Student: The target is an RNA polymerase sigma factor 70 region 4 type 2 domain-containing protein from Holdemanella, possibly just one domain of it: MIMRIIVLAKLKTTNLIKEVVYINKANRLKEVRPNDALILIKSVGLRKKYEQVLIMRYVYDMSCTEIADALHMEAQTIRNRVCKARKMFDKYVSNL

The starting nanobody is: QVQLVESGGGLVQAGGSLRLSCAASGFTDRILKMGWYRQAPGKEREFVAAIISVGGDTYYADSVKGRFTISRDNAKNTVYLQMNSLKPEDTAVYYCAVERARRRYSSEPHLYWGQGTQVTVSS

Co-folded model of the target and the binder:
Amino acid sequence: MIMRIIVLAKLKTTNLIKEVVYINKANRLKEVRPNDALILIKSVGLRKKYEQVLIMRYVYDMSCTEIADALHMEAQTIRNRVCKARKMFDKYVSNL
Amino acid sequence: QVQLVESGGGLVQAGGSLRLSCAASGFTDRILKMGWYRQAPGKEREFVAAIISVGGDTYYADSVKGRFTISRDNAKNTVYLQMNSLKPEDTAVYYCAVERARRRYSSEPHLYWGQGTQVTVSS
């Protein structure tokens, strides 16, 4: 409740109150402005490696292969990490 | 438009230290990676160090590991290269490089280079 209220207050100037109601899955992060998606991802408090790949995937709009190339990692490792990070994000926003 | 300004180069004796700076200005959203390359006379440009904007992961060429440290000041969009225990082999022009994440359906450049700063290490 308090975290959701703080996020909504910060998003009022960006017209995201309506969008916060719709963001119940990580895939919907592409439907908001990049700066607002960044704020939402950071509000979850994920471990650095998971927050990193969500920001790259949904704020920078990078494919998993692009992320893997940028981080000098195997694409399958990044796909698995993104999948896990999305599940954590989805769980967080469901419990707000 | 991204503009890159390097500073901090100069002449130093072997064993000495220098700190290079690279300030990025202009439209700087979606910066993915910032780093340093170097080119000695008669040689190809080679990778030195890079830092990932998201998360801060760092990468170094084997020849500089343990001696050079890359860091970034996010508030100033500035990347630094602290060069310690310098050797004559480190003599080169050092170039700052910035990579932006590609935009879908865009022909915008994704890689930008600075003008270079000379580092000379005397024996």

Where do they meet?

Tutor: On a largely helical patch. Numbering each chain sequentially, the binder's R30, I31 and L32 in CDR1 gather around target Y60. In CDR2, V54 nestles among target Q52, I55, M56 and Y60, while I52 and Y59 reach target L71 and H72. In CDR3, A101 touches target Y60 and M62, and R104 pairs with target D61. Every structure and binding effect here is a plausible computed guess, not a measurement.

Student: What happens in the first trial, with R30L and I52N in the binder?

Tutor: Predicted affinity falls sharply. In the parent, the best design so far, R30 lies against target Y60 and hydrogen-bonds to its backbone, while I52 touches target L71. Leucine cannot make that bond, and asparagine is a polar partner for L71. The variant has no reliable placement, so either edit could be responsible.

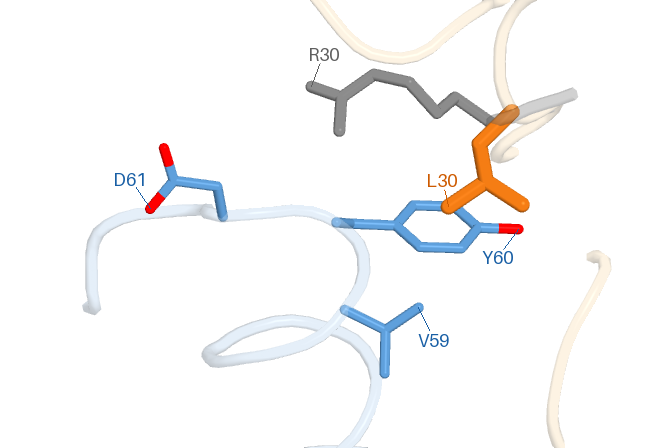
R30L is overlaid on the parent's pose near target V59, Y60 and D61, with the old side chain gray, the new one orange and target residues blue. Only one of the repeated predictions is pictured each time, with dashes for its possible hydrogen bonds; the text follows the consensus of the predictions, so the two can differ.

Student: And I52V alone?

Tutor: It is computed to be favorable and joins the parent. Valine keeps the contact with target L71 with one carbon fewer, though binder L32 loses touch with target Y60. The smaller hydrophobe may fit more easily, but the contacts don't explain the gain.

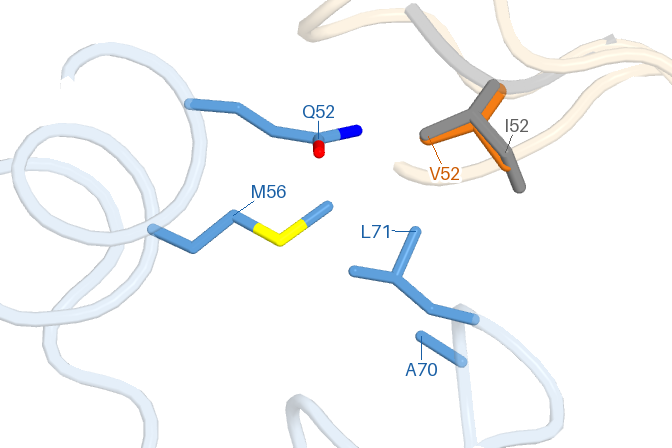
I52V is shown with target Q52, M56, A70 and L71.

Student: What about R30N with I31D?

Tutor: The pair is predicted to weaken binding greatly. Both original residues hydrogen-bond to target Y60, I31 through its backbone, and the variant has no dependable pose. Asparagine may be too short to cover the ring, or aspartate may be repelled by nearby target D61.

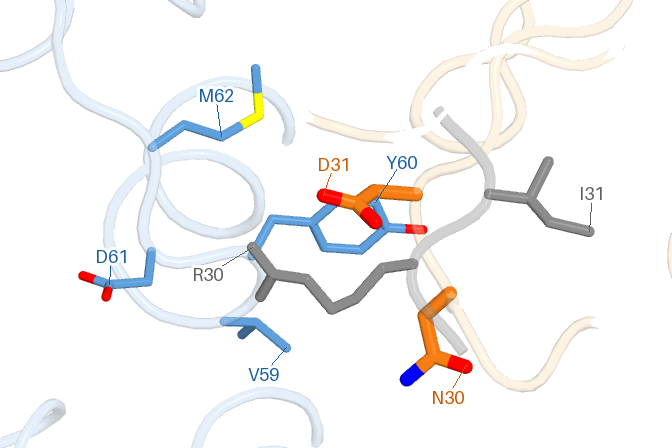
R30N and I31D are overlaid on the parent's pose beside target V59, Y60, D61 and M62.

Student: How do R30F and V54I fare?

Tutor: Together they are computed to be unfavorable. F30 gives up arginine's hydrogen bond but spreads across target P34, V59 and Y60, and binder L32 regains Y60. I54 keeps the backbone bond to target Q52 yet loses M56 despite being larger, which hints at a poorer fit.

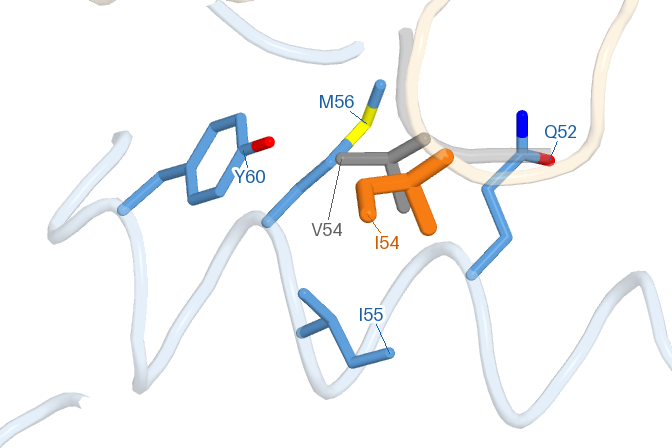
V54I is shown among target Q52, I55, M56 and Y60.

Student: Suppose we take V54L with Y59H.

Tutor: Predicted affinity drops steeply, and the binder's position becomes uncertain. Leucine branches farther out than valine and may crowd the site by target I55 and M56. Histidine probably cannot reproduce tyrosine's hydrogen bond to the target L71 backbone, or cover L71 and H72 as well.

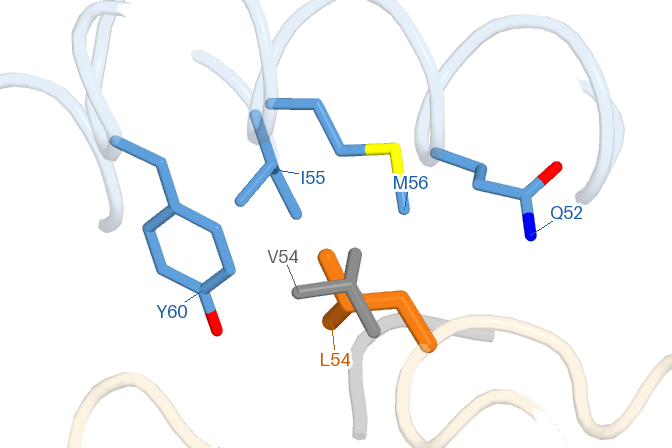
V54L is shown with target Q52, I55, M56 and Y60.

Student: What do R30H and S53G do?

Tutor: They are predicted to be very harmful. H30 still touches target Y60, but the hydrogen bonds to it from binder positions 30 and 31 both disappear. S53 only grazes Y60, and glycine makes no lasting contact. It may also loosen CDR2.

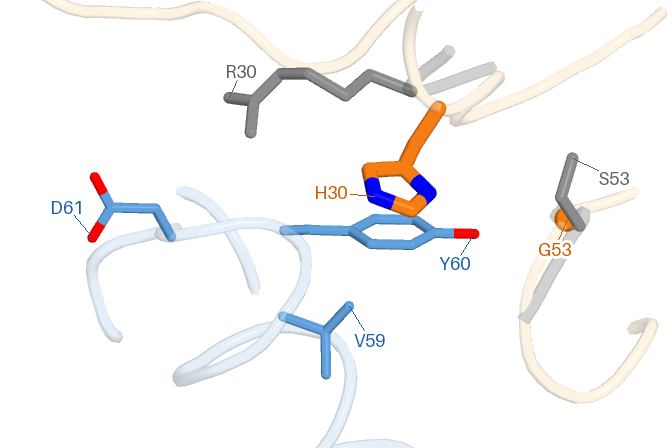
R30H and S53G are shown near target V59, Y60 and D61.

Student: And V52A with D57N?

Tutor: That is computed to be strongly unfavorable, with no trustworthy pose. Alanine may be too small to reach target L71 as valine does. Asparagine could in principle keep D57's hydrogen bond to target Q52, but this trial cannot separate the edits.

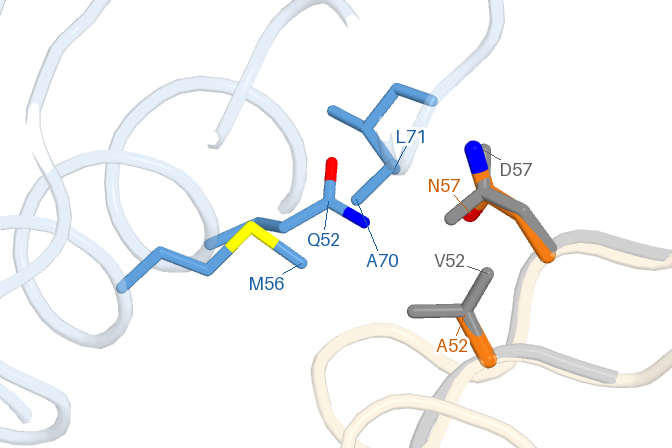
V52A and D57N are overlaid on the parent's pose near target Q52, M56, A70 and L71.

Student: What comes of G55T by itself?

Tutor: Predicted affinity falls a long way. G55 only brushes target Q52, yet with threonine there is no convincing complex. I infer that this CDR2 turn needs glycine's backbone freedom, or has no room for a side chain.

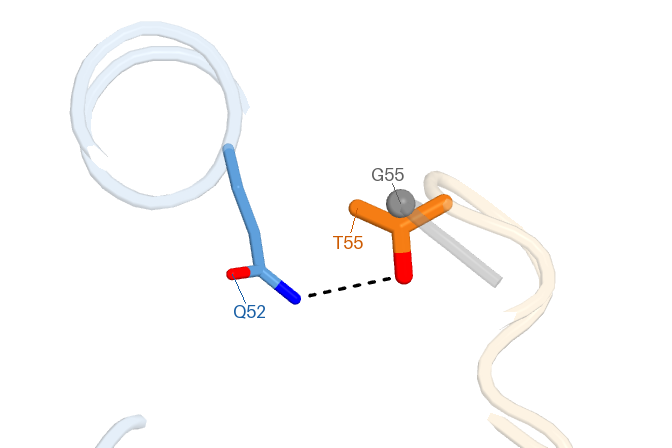
G55T is shown beside target Q52.

Student: How about R30F with Y59F?

Tutor: This pair is predicted to strengthen binding, and both edits carry forward. F30 again covers target P34, V59 and Y60, a nonpolar patch suited to an aromatic ring, and binder L32 regains Y60. F59 stays against target L71 and H72 without tyrosine's hydrogen bond, while binder K33 loses its bond to H72. Since R30F also appears in the fourth trial, the different outcome points to its partners: a cost from V54I, a gain from Y59F, or both.

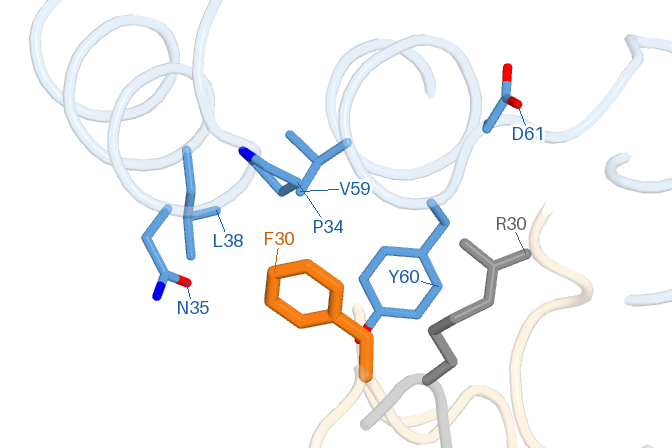
R30F is shown with target P34, N35, L38, V59, Y60 and D61.

Student: What follows from D57E and F59D?

Tutor: Predicted binding weakens substantially. E57 still hydrogen-bonds to target Q52, and D59 gains a bond to target H72, but both positions lose contact with target L71. Binder V54 also loses target M56. A new polar bond apparently cannot repay the lost nonpolar contact.

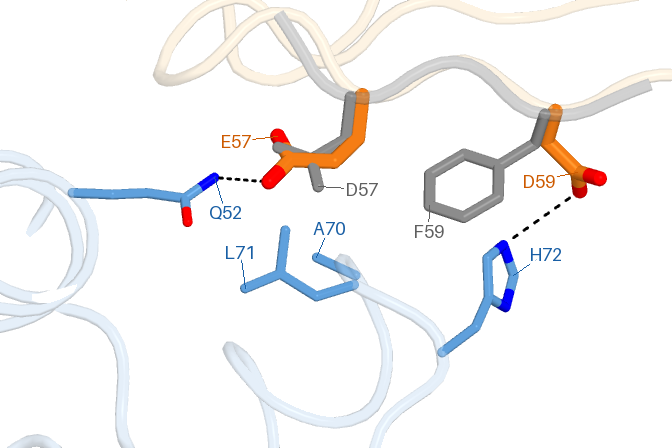
F59D and D57E are shown with target Q52, A70, L71 and H72.

Student: And L32R with V54W?

Tutor: They are computed to be highly unfavorable, and no pose is credible. Arginine brings charge to where leucine meets target Y60, M62 and A70, and tryptophan is probably too bulky for valine's niche. Either could be enough.

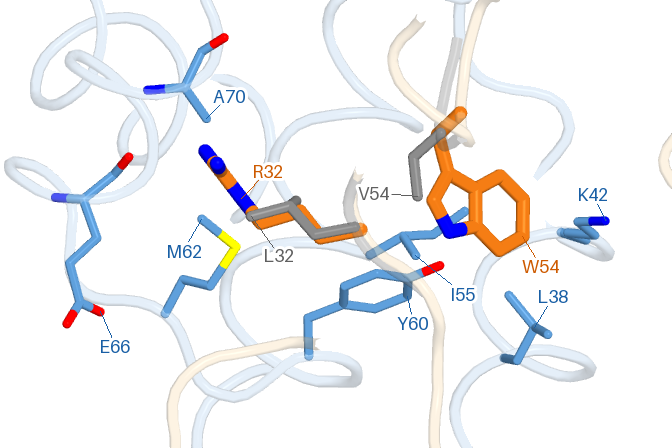
V54W and L32R are overlaid on the parent's pose amid target L38, K42, I55, Y60, M62, E66 and A70.

Student: What about L32A with S53V?

Tutor: Predicted affinity rises, making this the new parent. A32 keeps target M62 but gives up Y60 and A70, while V53 rests against Y60, which serine hardly reaches. Binder K33 recovers its bond to target H72 and R102 meets target D61, though I31 loses its backbone bond to Y60. Valine may take over leucine's job on that ring, but neither edit is tested alone.

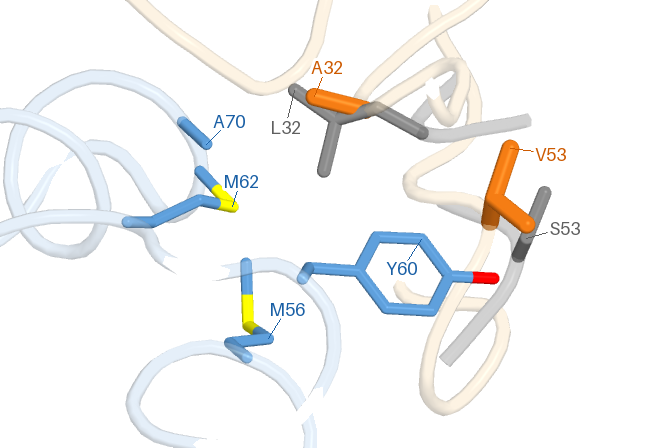
L32A and S53V are shown with target M56, Y60, M62 and A70.

Student: How does this parent take V54I and F59Y?

Tutor: The combination is predicted to be very harmful, leaving the pose unresolved. Tyrosine restores a hydroxyl near target L71 that earlier parents accommodate. Isoleucine enlarges the residue by target I55 and M56, as in the fourth trial, so I suspect it more, without proof.

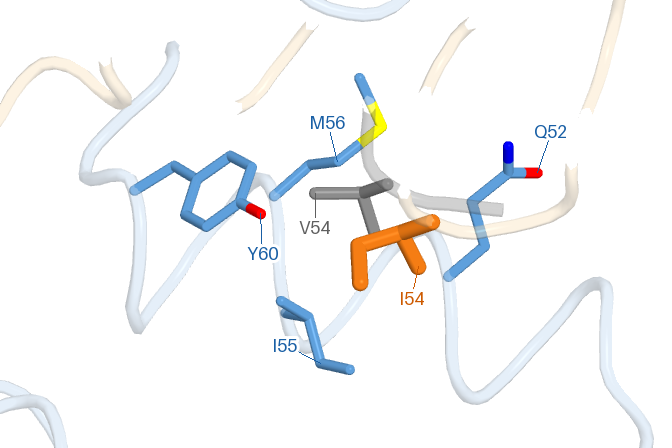
V54I is shown against target Q52, I55, M56 and Y60.

Student: And D57N with Y105G?

Tutor: They are predicted to be harmless but no help, so the parent stays. N57 keeps the hydrogen bond to target Q52 and loses contact with L71. Position 105, in CDR3, has no persistent target contact either way. The charge at 57 seems dispensable, which casts suspicion on V52A in the seventh trial.

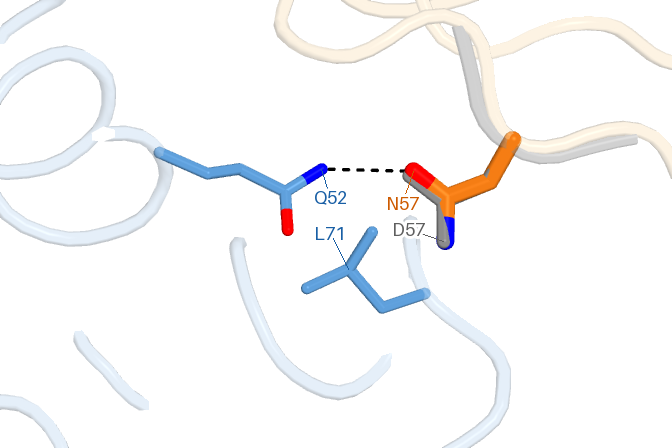
D57N is shown with target Q52 and L71.

Student: What happens with G55Q and F59I?

Tutor: Predicted affinity plunges, and the binder cannot be placed reliably. Glutamine adds a side chain by target Q52, where threonine alone is already costly. Isoleucine also removes the flat ring lying against target L71 and H72, so both may contribute.

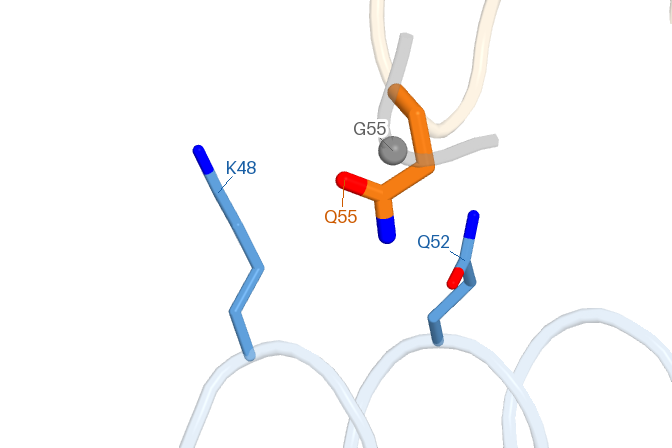
G55Q is shown near target K48 and Q52.

Student: And V52L with A101F?

Tutor: These are predicted to weaken binding severely, again without a clear pose. Leucine changes the shape that meets target L71, and phenylalanine may overfill alanine's space against target Y60 and M62. The parent is kept.

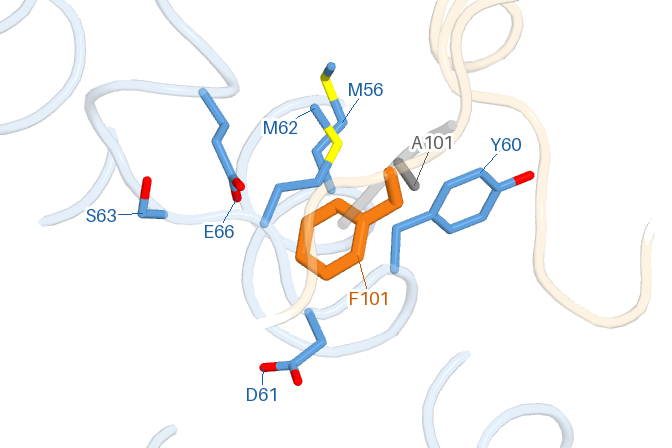
A101F is overlaid on the parent's pose among target M56, Y60, D61, M62, S63 and E66.

Student: Which design is best overall?

Tutor: The one from the twelfth trial, with R30F, L32A, I52V, S53V and Y59F. Its modelled interface is confident, and its predicted binding is far better than the start's: QVQLVESGGGLVQAGGSLRLSCAASGFTDFIAKMGWYRQAPGKEREFVAAIVVVGGDTFYADSVKGRFTISRDNAKNTVYLQMNSLKPEDTAVYYCAVERARRRYSSEPHLYWGQGTQVTVSS

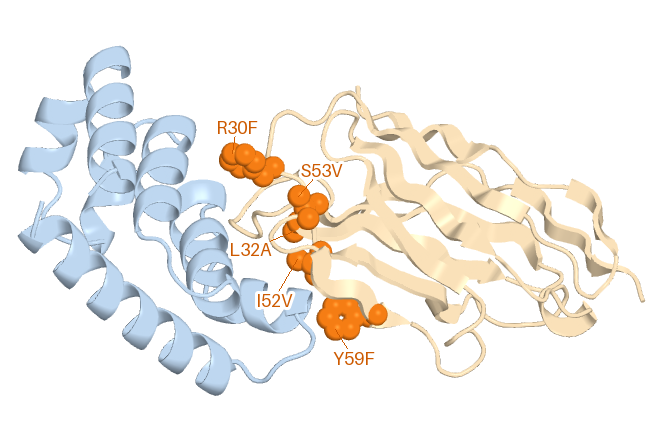
The whole final complex is shown with the target pale blue, the binder pale orange and side chains that differ from the start as orange spheres.

Student: So what does this target want from a binder?

Tutor: The predictions favor closely fitted nonpolar side chains around target Y60 and L71. On the binder, that means phenylalanine at 30 over target P34, V59 and Y60, alanines at 32 and 101 by M62, and valines at 53 and 54 against Y60. Valine at 52 and an aromatic ring at 59, best as phenylalanine here, cover L71.

Polar contacts line the rim. Binder 57, as aspartate or asparagine, hydrogen-bonds to target Q52, and K33 to H72 and the A70 backbone. Binder R102 and R103 form salt bridges with target D61 and D69, though no trial edits them.

The predictions favor keeping glycine at 55 and avoiding extra bulk at 52, 54 and 101, or short polar residues at 30, 52 and 59. Only the glycine warning and the preference for valine over isoleucine at 52 rest on single edits; the rest is inferred from pairs.